The target is the protein component of ribonuclease P from Clostridia.

Target sequence: MQLLPRRFRLKKKGDFKKTYYQGKSLANSYLVLYSFKRPENKESRLGFSVSKKVGKAVERNKIKRRLREAAKLHLHELKVPFDIIFIARPKIKGISFSDVEKNMVALLQRAHLLKKDE

Starting nanobody, numbered sequentially along the chain: EVQLLESGGGLVQAGDSLRLSCAASGRTFSVITMGWFRQAPGKEREFVAAINLAIDSTYYADSVKGRFTISRDNAKNTVYLQMNSLKPEDTAIYYCAALGENFRGRSVGPSSVAYWGQGTQVTVSS

Modelled complex:
């Protein structure tokens, strides 16, 4: 499993809070996406959360890793400079990696966060 | 399209407690934040309380902090407003509200609401 490079990671609690409170949000049945423009940054940063309703810590960590892996596949397609948070909803339990990626990309497209805007 | 159905309103005396319920149905996945507004006679609708269903954050108007508690039922698409230590000035029609996908944090005026319930009357007599 490949980790996101440090420069692409949203880590600070304050940065998560700012993104939740001042950013835009979109959702589908599986994911919630929050985004917030950070003009001072050179890169977009990714954060991941999993609803406690999904399951126990082991299961939530597995889902979080799948979110990171899916997001990494599209990292170079992201518009910059945004802080972007994905929150996994309970329905994500049991779906395939391909479906996770599909739903993530769909939200990025709806949010106009991909460099090739459709 | 989301439908919101309130229940639990009524006539009570000052100091009493009352619990409002709001059940959401329809395309509920688009609802990230739910809450309550109220409208007293001759006044505009004002924010009371909200809960962000994605992160479980709660928000309260200053006039109700410490007396009202918003909560959710994880098994149902239902939010609750527990109203304790009710005062005559709490008399109003209470509206359940679903804030849309573009809701931004604590900016909670009526224009932020995507879907309204029908309202339930709460009357607090002295």
């Amino acid at each position: 499993m490949q980790l996101l490079p440090r420069r692409f990671r949203l880590k600070k609690k304050g940065d998560f809070k700012k993104t939740y409170y001042q950013g835009k949000s979109l959702a589908n049945s599986y994911l919630v996406l929050y985004s917030f423009k950070r003009p001072e940054n050179k890169e977009s940063r990714l954060g991941f959360s999993v609803s406690k309703k999904v399951g126990k810590a082991v299961e939530r960590n597995k889902i979080k890793r799948r979110l990171r892996e899916a997001a990494k596949l599209h990292l170079h397609e992201l518009k910059v400079p945004f802080d972007i948070i994905f929150i996994a909803r309970p329905k994500i339990k049991g779906i395939s990696f391909s479906d996770v990626e599909k739903n993530m990309v769909a939200l990025l497209q709806r949010a106009h966060l991909l460099k090739k805007d459709e | 399209e989301v439908q919101l159905l309130e229940s639990g309103g009524g006539l009570v005396q000052a100091g009493d407690s009352l619990r409002l319920s709001c059940a959401a149905s329809g395309r509920t996945f688009s609802v990230i934040t739910m809450g309550w507004f109220r409208q007293a006679p001759g006044k505009e609708r004002e924010f009371v309380a909200a809960i962000n269903l994605a992160i479980d954050s709660t928000y309260y108007a200053d006039s109700v902090k410490g007396r009202f508690t918003i909560s959710r039922d994880n098994a149902k698409n239902t939010v609750y407003l527990q109203m304790n230590s009710l005062k005559p000035e709490d008399t109003a029609i209470y509206y359940c509200a679903a804030l849309g996908e573009n809701f931004r944090g604590r900016s909670v005026g009526p224009s932020s609401v995507a879907y309204w319930g029908q309202g339930t009357q709460v009357t607090v007599s002295s």

All structures here are computed, and every effect reflects how a predicted interface is rated, not a measurement.

What happens if the nanobody takes I32W in CDR1, where isoleucine rests against the target's S25 and A27, and N102H in CDR3, where asparagine only grazes the target's S25 and L26? The pair is predicted to impair binding severely, and the starting sequence remains the working design. No reliable bound arrangement emerges. Tryptophan may be too bulky to lie against this target strand, but the histidine could also be responsible.

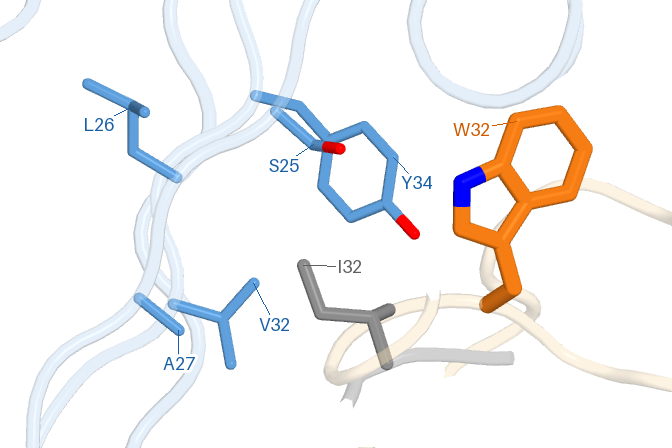
I32W beside target residues S25, L26, A27, V32 and Y34, with the old side chain gray, the new one orange and the target blue. Throughout, dashed lines are the polar contacts of just the one model drawn; only those that persist from model to model count as bonds in the text.

The binder's I55, in CDR2, leans on the target's Y20, while its G105, in CDR3, makes a backbone hydrogen bond with the target's Y21. What do I55L and G105I do together? They are predicted to improve binding greatly, and both enter the working design. L55 adds contact with the target's I87, and I105 keeps the backbone bond while laying a side chain against Y21. Elsewhere, the binder's N102 gains a backbone bond with the target's S25, among other shifts. Covering more hydrophobic surface probably helps, though neither substitution is tested alone.

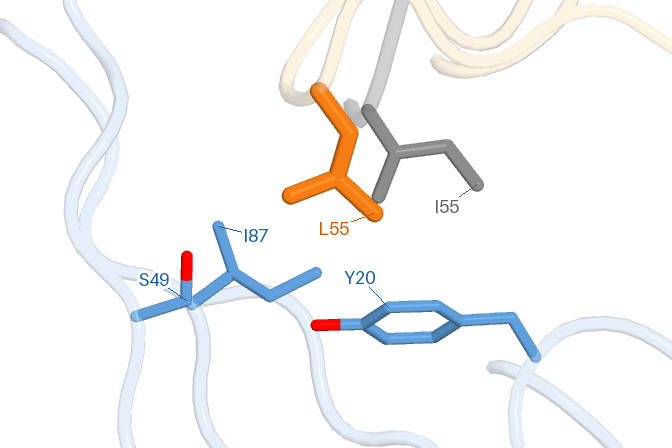
I55L with target residues Y20, S49 and I87.

Next door in CDR3, R106 bonds backbone to backbone with the target's Y21 and lies against Y21 and Q22. How does R106A fare? This substitution is predicted to be advantageous and is carried forward. Alanine keeps the same contacts, so they do not explain the gain. Shedding a flexible, positive side chain may suit a target so rich in lysine and arginine.

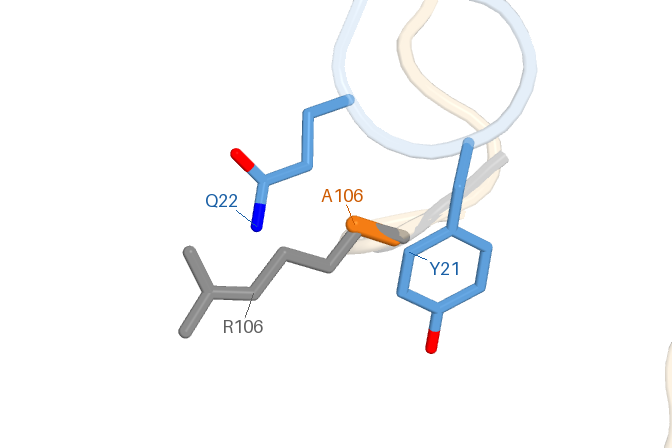
R106A with target residues Y21 and Q22.

Does F103L matter, when this CDR3 phenylalanine merely brushes the target's G23, K24 and S25? It is predicted to impair binding, so F103 stays. Leucine is just as loosely engaged. The binder's I32 gains contact with the target's S25 and L26, while its E101 loses a hydrogen bond to the backbone of the target's A27. Any effect is probably indirect, perhaps through the shape of the loop.

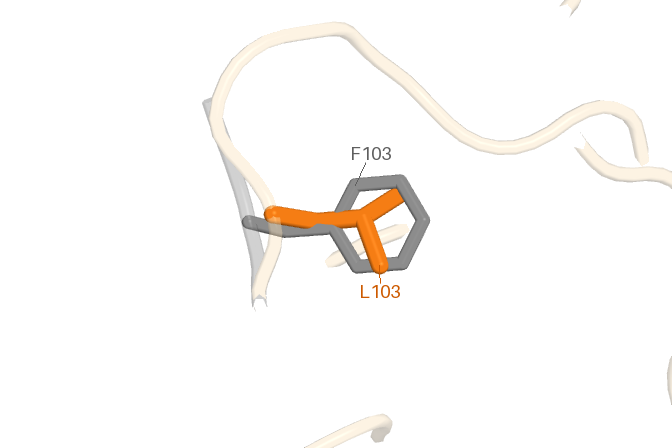
F103L, with no target residue near enough to be drawn.

Besides bonding to A27, the binder's E101, in CDR3, touches the target's L26 and forms a salt bridge with its R110. L53, in CDR2, hardly reaches the target's K53. What follows from L53P with E101K? The combination is predicted to be very damaging and is dropped. The complex no longer settles into a dependable arrangement. Lysine would face R110 with a like charge, a plausible cause, although proline could also distort CDR2.

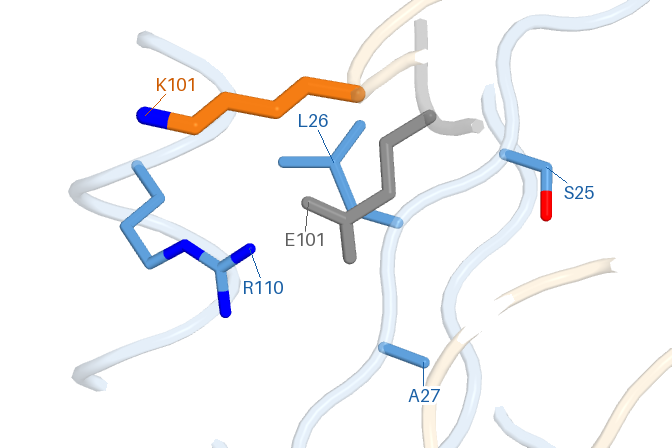
E101K with target residues S25, L26, A27 and R110.

What about L55Y and R104K? The leucine contacts the target's Y20 and I87. The CDR3 arginine hydrogen bonds to the backbone of the target's Q22 and lies along Q22 and K24, despite sharing the latter's charge. This round is predicted to impair binding, leaving the working design unchanged. Y55 additionally reaches the target's Y34, but K104 lacks the bond to Q22. Lysine may be a poor stand-in for arginine's broad hydrogen-bonding group, or the tyrosine may fit awkwardly.

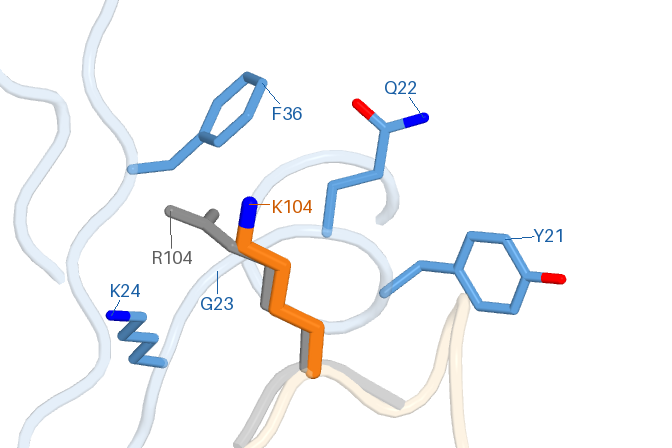
R104K with target residues Y21, Q22, G23, K24 and F36.

The binder's N102 now pairs with the backbone of the target's S25 and touches L26, while its I105 bonds to and rests on the target's Y21. How does the complex respond to N102M and I105V? Both are set aside, as together they are predicted to be damaging. The backbone bonds survive and methionine adds contact with the target's K24, but the bond from the binder's E101 to A27 disappears. Valine may cover Y21 less fully, though the two effects cannot be separated.

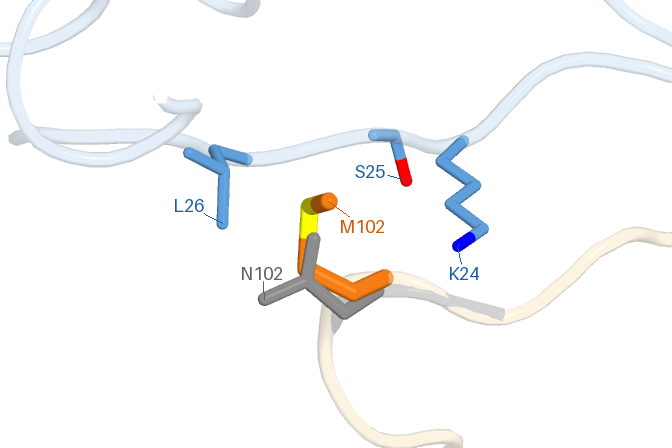
N102M with target residues K24, S25 and L26.

Suppose the binder's L55, against the target's Y20 and I87, and its N102, against S25 and L26, both become tryptophan: what do L55W and N102W bring? They are predicted to impair binding and are not kept. Yet W55 adds the target's V32 and Y34 to its neighbors, and W102 spreads over K24, S25, L26 and A111. The contacts do not account for the loss; perhaps the large rings fit only with strain.

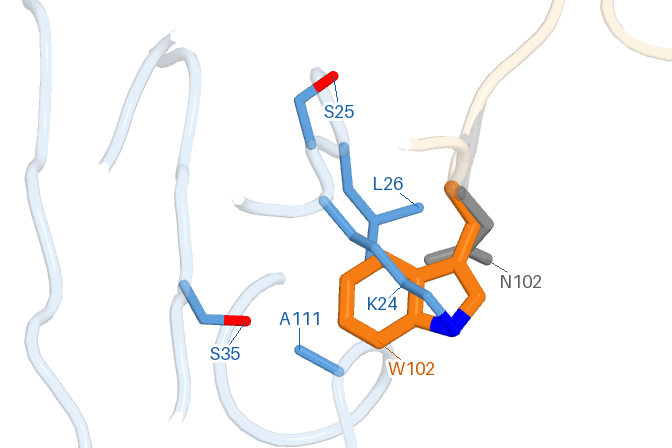
N102W with target residues K24, S25, L26, S35 and A111.

The target's Y21 is also met by the binder's Y59, in CDR2, and by its A106, which bonds to the Y21 backbone and touches Q22. What is the effect of Y59W with A106T? The pair is predicted to be highly damaging, so the working design stands. Both new residues still touch Y21, but binder positions 105 and 106 lose their backbone bonds to it, and the contact of 106 with Q22 and the bond of E101 to A27 also go. The branched threonine or the larger ring may push CDR3 out of place.

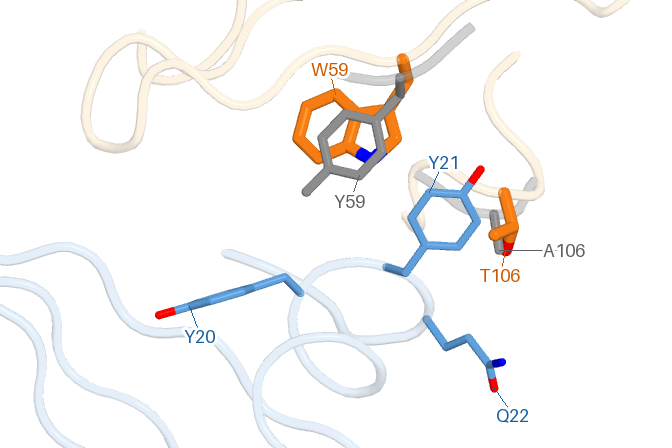
A106T and Y59W with target residues Y20, Y21 and Q22.

What if E101Y and I105Y replace the binder's glutamate, which engages the target's L26, A27 and R110, and the isoleucine on the target's Y21? This round is predicted to impair binding sharply and is discarded. Y105 keeps its hold on Y21 and reaches the target's Y34. Y101 touches L26 and A27 but makes neither the hydrogen bond nor the salt bridge. Together with the round containing E101K, this suggests that the negative charge matters, although neither round isolates it.

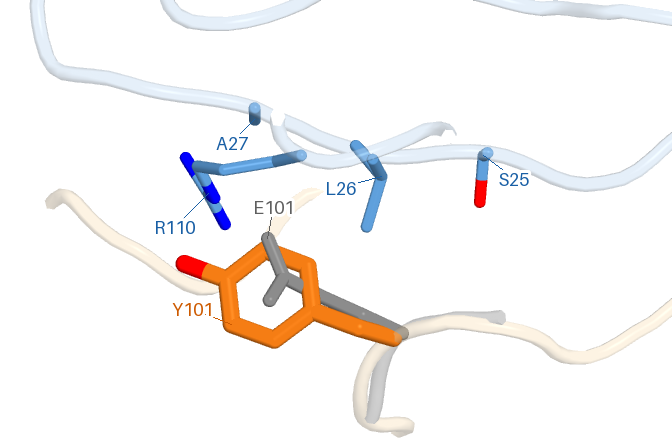
E101Y with target residues S25, L26, A27 and R110.

And N102G with I105F, at the binder positions that bond to the target's S25 and Y21 and rest on L26 and Y21? They are predicted to be damaging, so asparagine and isoleucine remain. Both backbone bonds persist and phenylalanine still meets Y21, but glycine has no side chain to offer L26. Glycine may also loosen the loop, or the ring may suit position 105 less well.

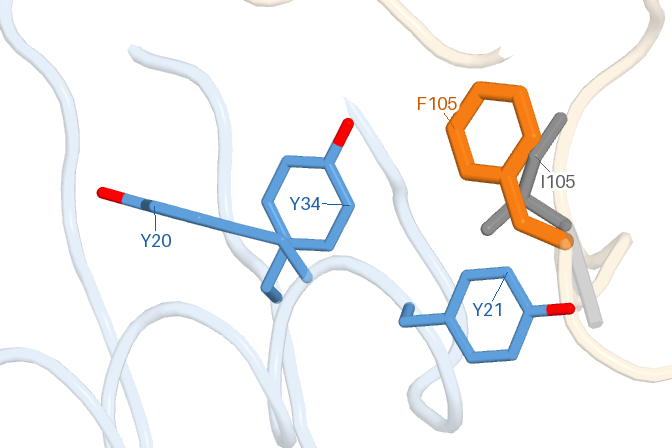
I105F with target residues Y20, Y21 and Y34.

The binder's L55 still touches the target's Y20 and I87, and its F103 still skims G23, K24 and S25. What comes of L55I and F103I? The substitutions are predicted to improve binding, and both join the working design. I55, the original residue, keeps Y20 but gives up I87, which the binder's A54 now contacts. I103 remains peripheral, while the binder's I32 gains the target's S25 and L26. F103L brought those same I32 contacts with the opposite outcome, so they alone cannot explain this. Isoleucine's branching might shape CDR3 favorably, but the credit belongs to the pair.

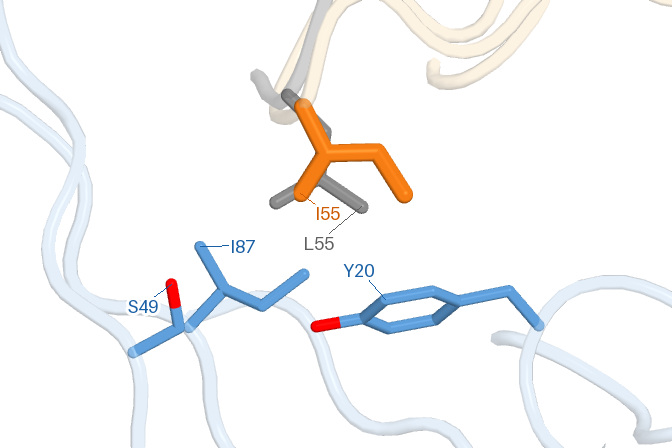
L55I with target residues Y20, S49 and I87.

With the binder's I32 now spanning the target's S25, L26, A27 and V32, what does I32V do? It is predicted to be tolerated, with essentially no change, and the working design keeps isoleucine. The shorter side chain touches only the target's V32, and the binder's E101 loses its bond to A27. Apparently these lost contacts are dispensable here, which also cautions against blaming that bond for earlier setbacks.

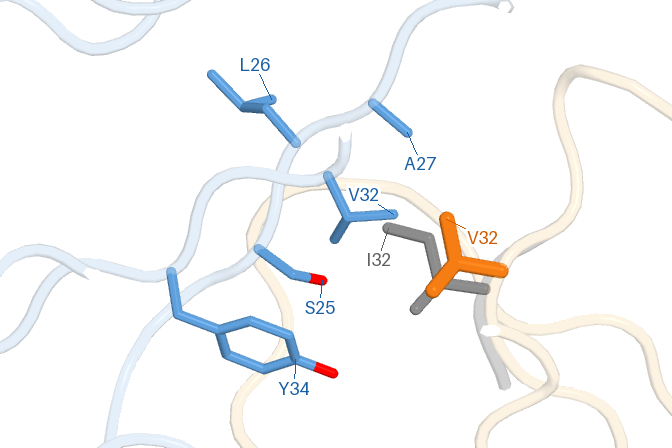
I32V with target residues S25, L26, A27, V32 and Y34.

The binder's R104 bonds to the backbone of the target's Q22 and lies against Q22 and the similarly charged K24. How does R104Y compare? On its own it is predicted to impair binding severely, and arginine stays. Tyrosine removes the charge conflict, touches the target's G23 and hydrogen bonds to K24, but the bond to Q22 is lost, as is that of E101 to A27. Lysine also lacked the Q22 bond, so that interaction plausibly outweighs the nearby repulsion.

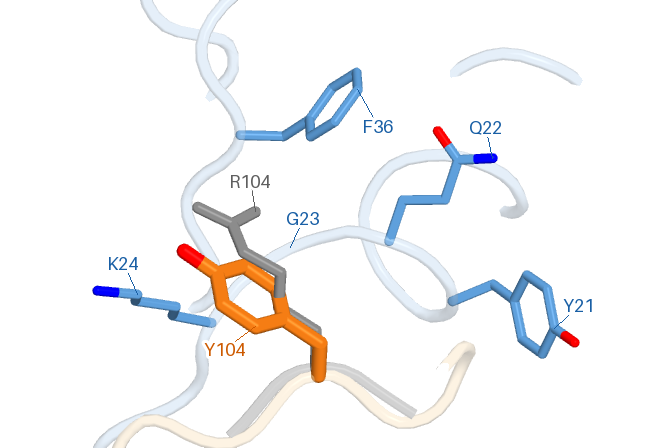
R104Y with target residues Y21, Q22, G23, K24 and F36.

In CDR1, F29 rests on the target's N28 and bonds through its backbone to R89, while the binder's Y59 lies on the target's Y21. What results from F29R and Y59P? They are predicted to be strongly damaging and are not adopted. R29 keeps the backbone bond but leaves N28 and brings a positive charge near the target's K91. P59 has no lasting contact with the target, and the binder's I32 and A54 also lose contacts. Repulsion and the missing ring on Y21 may both contribute.

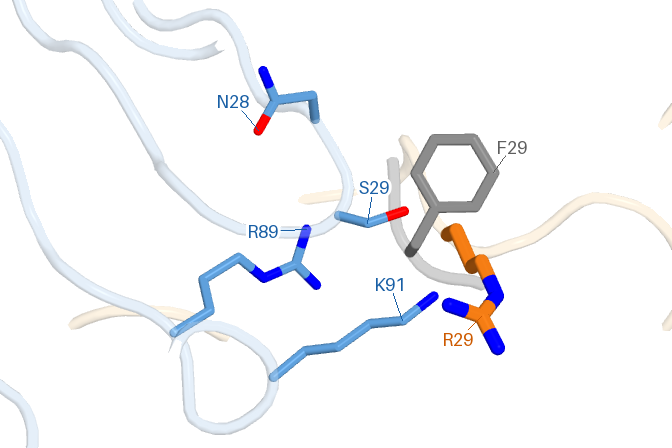
F29R with target residues N28, S29, R89 and K91.

The best design overall carries F103I, G105I and R106A, and is predicted to bind far better than the start, with a confidently modelled interface.

Final sequence: EVQLLESGGGLVQAGDSLRLSCAASGRTFSVITMGWFRQAPGKEREFVAAINLAIDSTYYADSVKGRFTISRDNAKNTVYLQMNSLKPEDTAIYYCAALGENIRIASVGPSSVAYWGQGTQVTVSS

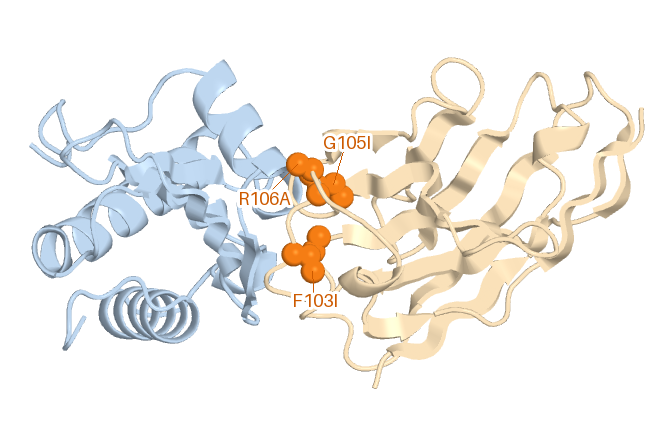
The whole final complex, with the target pale blue, the binder pale orange and side chains that differ from the start as orange spheres.

So what does this target want? The predictions favor a CDR3 that follows the target from Y21 to A27, with backbone bonds from binder positions 105 and 106 to Y21 and from 102 to S25. They favor isoleucine at 105 against Y21, a small alanine at 106, arginine at 104 to bond with Q22, and glutamate at 101 facing R110. Asparagine at 102 and isoleucine at 103 complete the preferred loop, though neither is tested in isolation.

Around it, the predictions favor medium aliphatic residues at binder position 55, against the target's Y20, and at 32, against its V32, with Y59 and F29 retained against the target's Y21 and N28. They argue against new positive charges near the target's R110 or K91, prolines in CDR2, and bulky rings at binder positions 32, 55, 102 and 105. Most of those warnings rest on paired substitutions, but touching more of this target repeatedly fails to improve predicted binding.